Side-chain substitutions in a minibinder for a Bacteroidota enzyme

The starting design is a 65-residue minibinder, modelled with two helices and their connecting loop lying against its target, the bifunctional NMN adenylyltransferase/Nudix hydrolase from Bacteroidota. All structures and outcomes here are computed, and none has been checked by experiment.

Target sequence: MNHPLRLFRYCPRCGSTRFGSHDSRSKCCADCGFTYYHNASTATVAVIFDSHGRLLVTRRAFDPARGTLDLPGGFVDPGESVEEGLRREVREETGGEVAEAAYLFSLPNIYLFSGMEVHTADMFFRCRLTDENAVNAADDAAELLWLPREEVCPTLFGLDSIRRGVERLTNVEE

Starting binder: GRSKEELRKIIAFLKEHLQYLQEELEKQKKKKDHSKYKKEFIRAVEGMIQAIQYELDKLEKELNQ

Modelled complex:
Amino acid sequence: MNHPLRLFRYCPRCGSTRFGSHDSRSKCCADCGFTYYHNASTATVAVIFDSHGRLLVTRRAFDPARGTLDLPGGFVDPGESVEEGLRREVREETGGEVAEAAYLFSLPNIYLFSGMEVHTADMFFRCRLTDENAVNAADDAAELLWLPREEVCPTLFGLDSIRRGVERLTNVEE
Amino acid sequence: GRSKEELRKIIAFLKEHLQYLQEELEKQKKKKDHSKYKKEFIRAVEGMIQAIQYELDKLEKELNQ
């Protein structure tokens, strides 16, 4: 397993090369005691159903997992509540406004970007939009479609945490 | 108390580390990559840069007293 702080090889306080793993998510300087933690980023995932039971999905325009399906969402910004981040991301990606949102579950995720592990807590919310007919792709990175429930198959979703989340959504009835 | 020679060594090394991280940050900012993970990577690197800058400010103040 790659340590999430592996790119930070030297102690930022004293310059020591003895800035090593303290646990799976932190490093501690053996010379001066400075400790630095990798904190998981909070991400929102919007599970949006329309009045016909169709799931709003996006088609990824870029890597990772280009061409596969995804769900609307993104990271919570500094100073936002999770609910504020969820509403902002849905608005930015779909043009839609969230009328109701209820927390479902969360899943951990790890994504390697430029040699650094980005650890996330992906929080899934069941959402209903104020106007399901007003959605459109507002984010150049995504294409929107309403997927019939019977066509929702986890293997269509390329990102690991999203696929696992969809698996959980499709398995609840069984 | 640390000697002035010791302080200069630490300051020089931290400046090199800072420059390395700033160069990595600029490389990633110039990439045409629309991944939302890029933003989180940038935030993580900026956090370490801030930690280094905070310590450099303290050390340079100590060196000049």

The binder's first helix runs along a target loop that includes Phe8, Tyr10 and Pro12. Its second helix begins near target Phe75 and Phe113 and reaches back to target Pro12 and Arg13. Each candidate makes one substitution in the best design so far and is compared with that design.

Q: His34, in the binder's loop, rests against target Phe62. Is the p.His34Met candidate predicted to bind less well than the starting design?

A: Yes, less well. No reliable bound arrangement emerges, so contacts cannot explain the drop. Histidine stays.

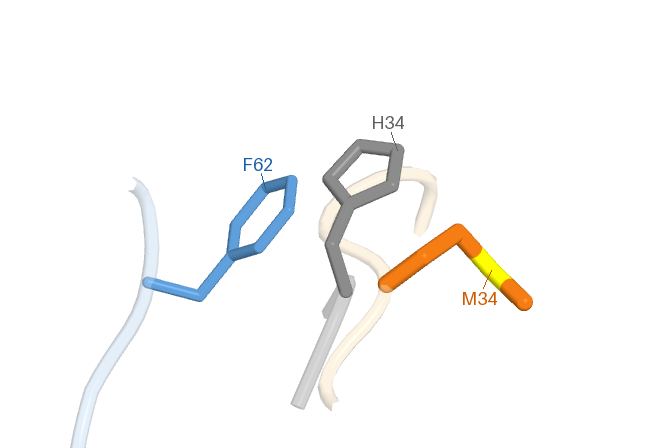
The p.His34Met site and target Phe62, with the old side chain in gray, the new one in orange and the target in blue. Dashes in these pictures mark polar contacts in a single prediction; the text follows the consensus of the predictions, so the two can differ.

Q: On the second helix, binder Phe41 sits among target Leu7, Phe113, Ser114 and Met116. Could p.Phe41His cost the binder some of its grip?

A: Yes, the predicted grip loosens, and phenylalanine is retained. The candidate's placement is uncertain, but a smaller, more polar ring plausibly suits this largely hydrophobic patch less well.

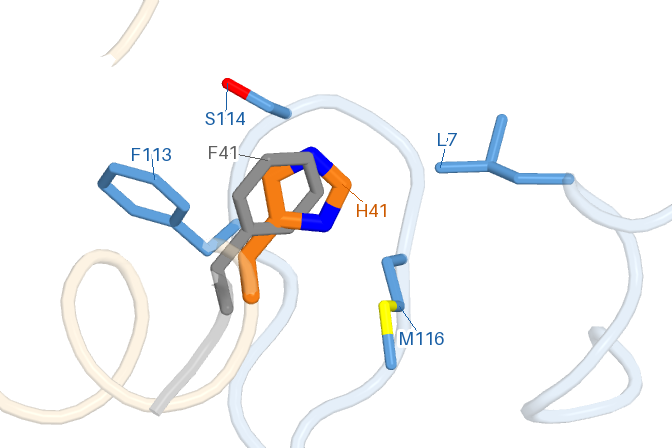
The p.Phe41His candidate overlaid on the earlier pose, with target Leu7, Phe113, Ser114 and Met116.

Q: Suppose p.His34Gln replaces the binder histidine beside target Phe62. Which way would predicted binding move?

A: Downward, most likely. Glutamine offers polarity without a ring, but with no dependable model of the complex the cause remains open. The starting design is still the best so far.

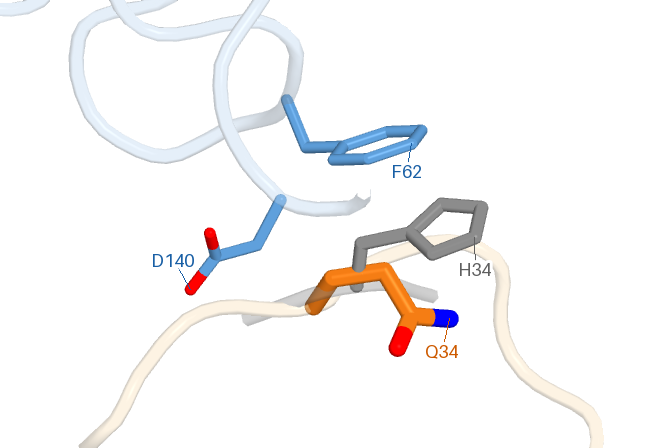
The p.His34Gln site with target Phe62 and Asp140.

Q: Binder Lys38, early in the second helix, lies against target Phe113. What would you expect from p.Lys38His?

A: Expect weaker binding. The candidate cannot be positioned with confidence, though one possibility is that lysine's flexible carbon chain fits along the target ring better than a short, stiff histidine. Lysine stays.

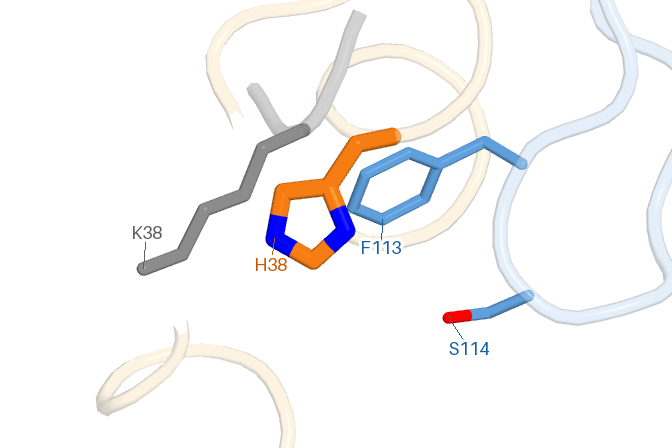
The p.Lys38His candidate overlaid on the earlier pose, with target Phe113 and Ser114.

Q: Farther along that helix, binder Ala51 touches target Pro12. Is the predicted effect of p.Ala51Gln on affinity enhancing, neutral or detrimental?

A: Enhancing, by a large margin. Glutamine keeps the proline contact and also reaches target Phe34 and Tyr36. The longer side chain probably fills space against these aromatic rings that alanine's methyl group leaves empty. This candidate becomes the best design so far.

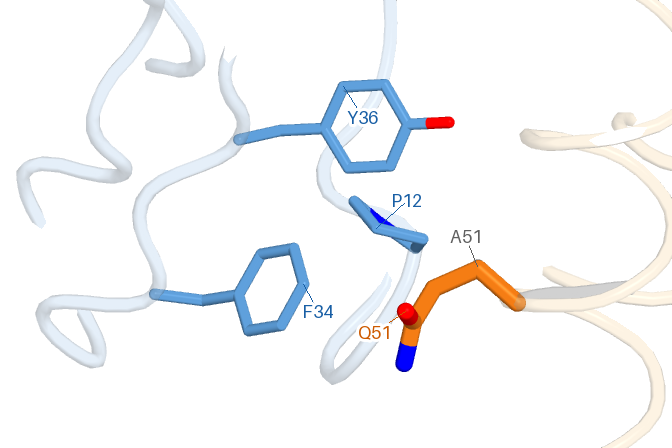
The p.Ala51Gln site with target Pro12, Phe34 and Tyr36.

Q: The neighbouring binder residue, Ile52, also touches target Pro12. Does the p.Ile52Val candidate bind less well than the best design so far?

A: No, it is predicted to bind about as well. Valine still reaches the proline, suggesting that isoleucine's extra carbon is dispensable. Contacts appear elsewhere, including a hydrogen bond from binder Tyr20 to the backbone of target Leu7, but bring no clear benefit. Isoleucine stays.

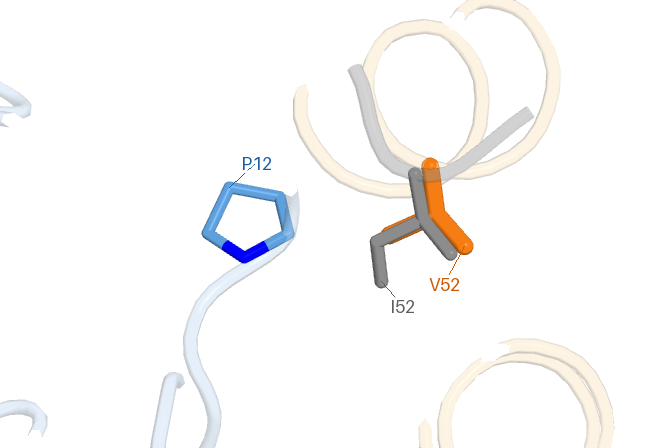
The p.Ile52Val site with target Pro12.

Q: Binder Phe41 now nestles against target Leu7, Phe113 and Met116. Could p.Phe41Tyr loosen the binder's hold?

A: No, the modelled hold stays much as before. Tyrosine keeps those partners and adds target Ser114. Taken with the histidine result, this suggests that the patch favors a six-membered aromatic ring and tolerates an added hydroxyl. The substitution is not carried forward.

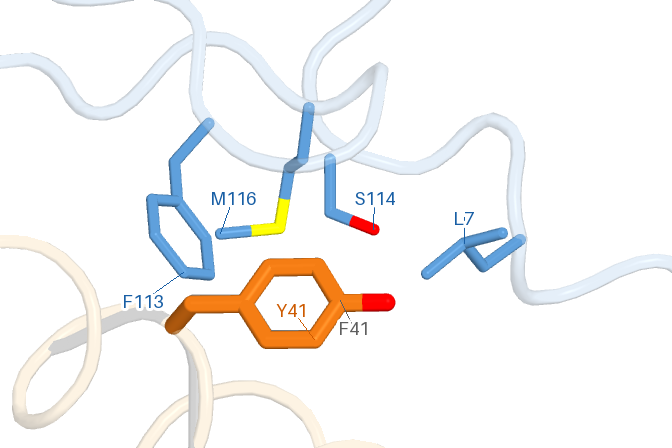
The p.Phe41Tyr site with target Leu7, Phe113, Ser114 and Met116.

Q: Asp33, in the binder's loop, leans on target Phe113. If the best design so far acquired p.Asp33Leu, where would predicted binding go?

A: Probably nowhere. Leucine meets the same ring, and although a hydrophobic side chain looks like a natural partner for phenylalanine, this contact seems insensitive to the difference. Aspartate remains.

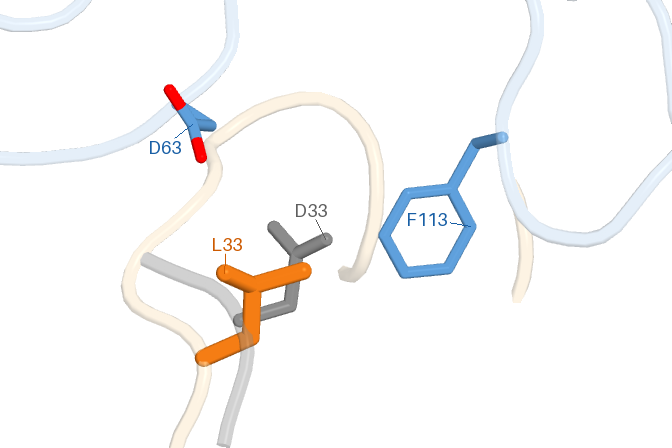
The p.Asp33Leu site with target Asp63 and Phe113.

Q: Glu24, on the binder's first helix, has no consistent contact with the target. What would you expect from p.Glu24Asp?

A: Expect much weaker binding. No trustworthy pose emerges, and direct contacts do not account for the loss. Aspartate keeps the charge but is less favorable in helices than glutamate, so it may unsettle the binder's own structure. Glutamate is kept.

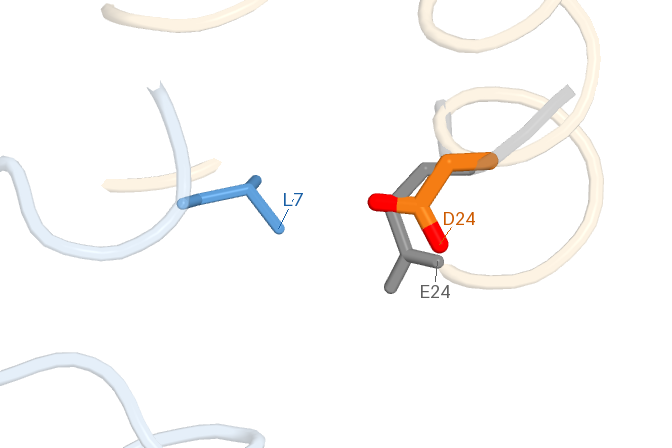
The p.Glu24Asp candidate overlaid on the earlier pose, with target Leu7.

Q: Binder Leu14, also on the first helix, meets target Pro12. How would you classify p.Leu14Ile: enhancing, neutral or detrimental?

A: Neutral, by prediction. Isoleucine touches target Gly15 instead, and binder Met48, Gln51 and Ile52 also lose contact with the proline. Meanwhile, binder His17 and Gly47 gain hydrogen bonds to target Arg9 and Tyr36, respectively. The gains and losses may cancel, and leucine stays.

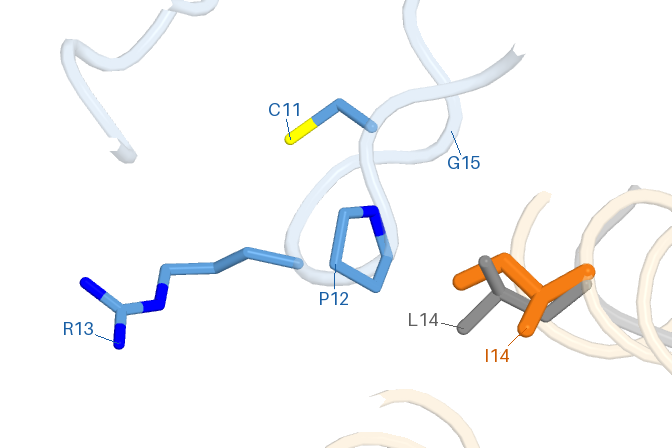
The p.Leu14Ile site with target Cys11, Pro12, Arg13 and Gly15.

Q: On the second helix, binder Glu55 lies against target Pro12 and Arg13, forming a salt bridge with the arginine. Does the p.Glu55Met candidate bind less well than the best design so far?

A: Yes, far less well in the prediction, and its position on the target becomes uncertain. Methionine is uncharged and cannot form the salt bridge, which is the likely reason. The substitution is dropped.

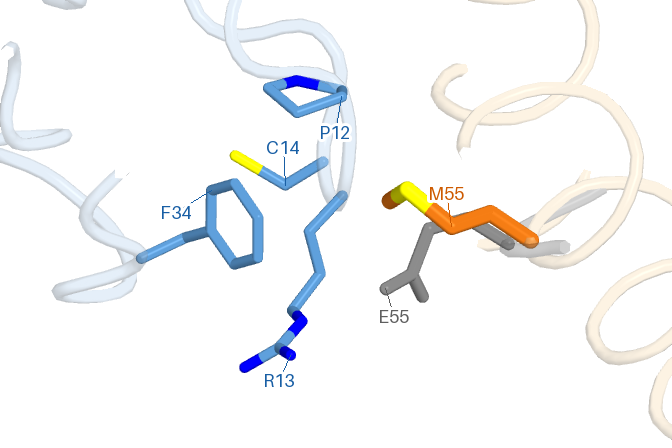
The p.Glu55Met candidate overlaid on the earlier pose, with target Pro12, Arg13, Cys14 and Phe34.

Q: Could p.Leu14His, replacing the binder leucine that rests on target Pro12, cost some grip?

A: Yes, the predicted grip loosens sharply. Yet histidine touches target Pro12 and Arg13 and hydrogen-bonds to the proline's backbone. Burying a polar ring in place of leucine may cost more than that bond returns. Leucine is retained.

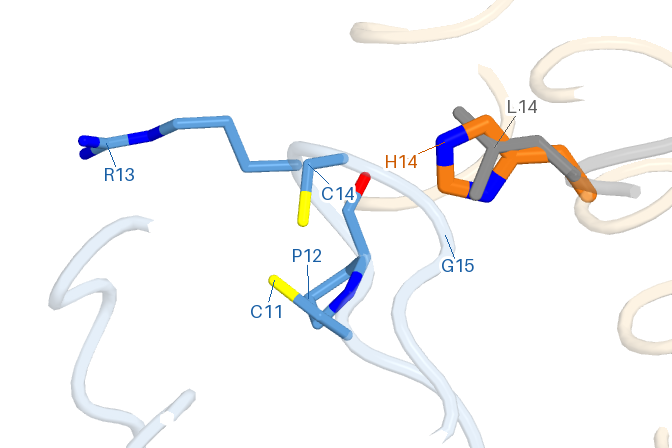
The p.Leu14His site with target Cys11 through Gly15.

Q: Binder His34 still contacts target Phe62. If p.His34Met were made now, with Gln51 in the binder, which way would predicted binding move?

A: It would most likely stay flat, with methionine settling against the same target ring. This substitution fares worse in the starting design, so its effect depends on context: perhaps the added contacts of Gln51 make the loop less critical. Histidine remains.

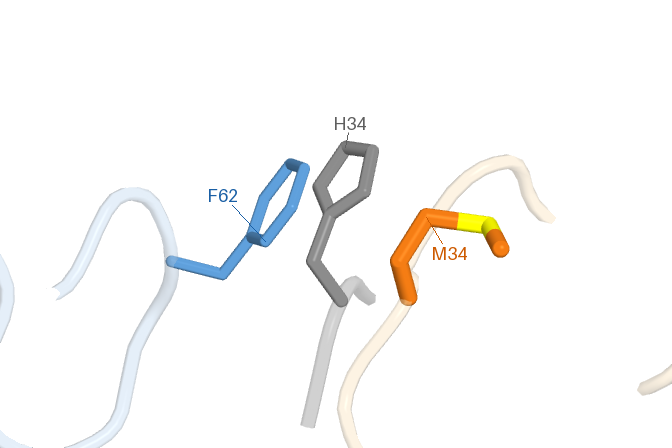
The p.His34Met site with target Phe62.

Q: Lys31, in the binder's loop, donates a hydrogen bond to target Ser114. What would you expect from p.Lys31Arg?

A: Expect roughly unchanged binding. Arginine preserves the positive charge but only grazes target Phe113 and Ser114, which suggests that the lysine's hydrogen bond contributes little. The substitution is not adopted.

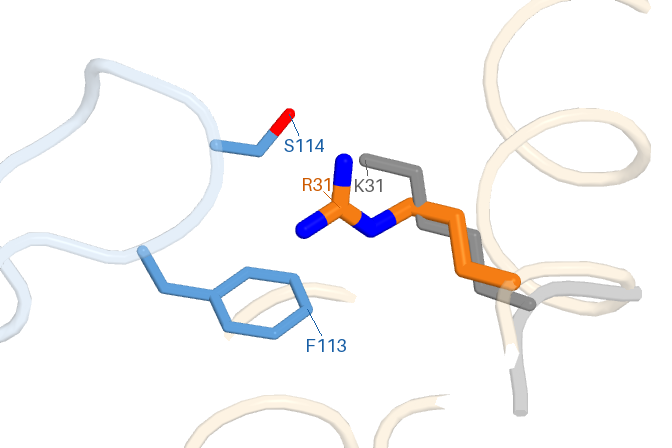
The p.Lys31Arg site with target Phe113 and Ser114.

Q: Phe13, on the binder's first helix, currently sits against target Gly15. Is p.Phe13Ile enhancing, neutral or detrimental for predicted affinity?

A: Enhancing. Isoleucine contacts both Tyr10 and Gly15 of the target, while binder His17 gains contact with target Phe8 and Arg9, including a hydrogen bond to the arginine's backbone. Binder Phe41 and Met48 give up some packing. The smaller side chain may let the helix settle better along the target loop, and Ile13 joins Gln51 in the best design so far.

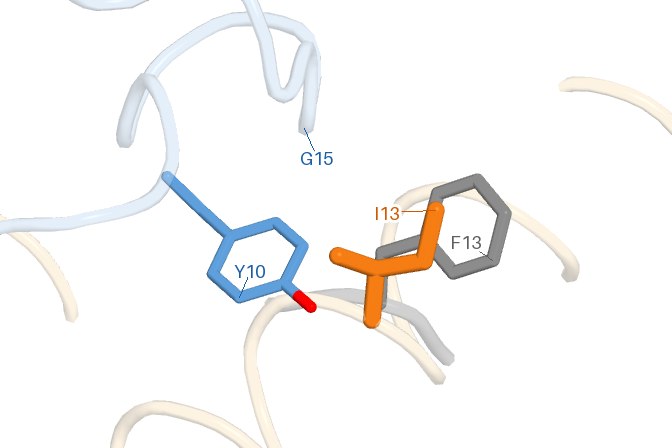
The p.Phe13Ile site with target Tyr10 and Gly15.

Q: In this updated design, binder Leu14 still touches target Pro12. Does the p.Leu14Tyr candidate bind less well?

A: Yes, computed binding is far weaker. Tyrosine lies against target Cys14 and Gly15 and hydrogen-bonds to the backbone of target Arg13 and Cys14. Binder Tyr20 and Gln28 also gain contacts, but binder Ile10, Ile13 and His17 lose their packing against target Cys14, Tyr10 and Phe8, respectively. The bulky ring probably disturbs the seating of the helix, and it is not kept.

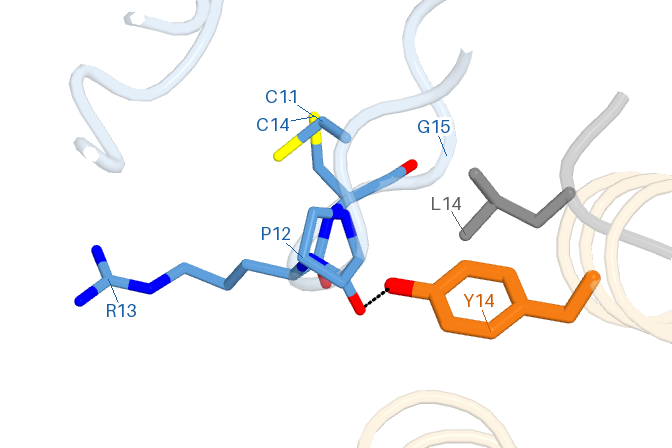
The p.Leu14Tyr site with target Cys11 through Gly15.

Q: Tyr20, on the binder's first helix, only brushes target Leu7. Could p.Tyr20Glu weaken the binder's grip?

A: No, the predicted grip tightens. Glutamate forms a salt bridge with target Arg9, plausibly turning a marginal position into a useful charge pair. Elsewhere, binder Tyr37 and Phe41 pick up target Val118 and Leu7, while binder Lys31 and Lys36 let go of target Ser114 and Gly74, respectively. The substitution is carried forward.

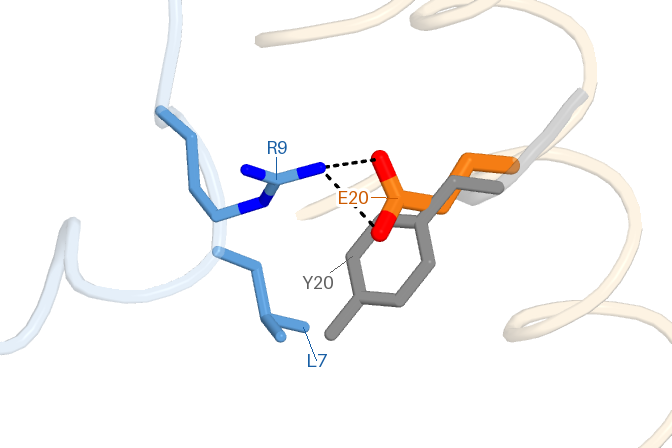
The p.Tyr20Glu site with target Leu7 and Arg9.

The best design overall combines p.Phe13Ile, p.Tyr20Glu and p.Ala51Gln. It is predicted to bind far better than the starting design, and its interface is modelled with confidence.

Final binder: GRSKEELRKIIAILKEHLQELQEELEKQKKKKDHSKYKKEFIRAVEGMIQQIQYELDKLEKELNQ

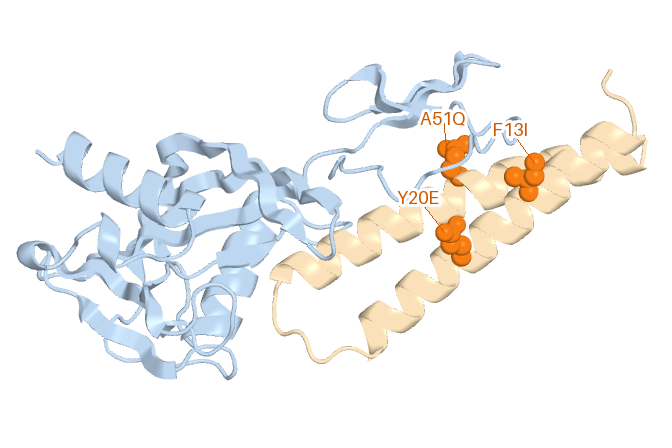
The whole final complex, with the target in pale blue, the binder in pale orange and side chains that differ from the start as orange spheres.

For this target, the predictions favor close packing flanked by complementary charges. On the binder's first helix, they favor aliphatic side chains against the target loop: isoleucine at 13, and leucine or isoleucine at 14. On the second, they favor phenylalanine or tyrosine at 41, lysine over histidine at 38, and especially glutamine at 51, long enough to reach target Phe34 and Tyr36. Binder glutamates at 20 and 55 pair with target Arg9 and Arg13. Binder Lys36, Tyr37 and Glu40 also gather around target Phe75, and binder Lys39 and Arg43 pair with target Asp77, although no candidate tests these positions.

The predictions argue against histidine or tyrosine at binder position 14, even with their added hydrogen bonds, and against histidine at 41 or trading the charge at 55 for methionine. The loop substitutions tried at 31, 33 and 34 offer no predicted gain. Binder position 24 is best left as glutamate rather than shortened to aspartate, even though it has no steady partner on the target.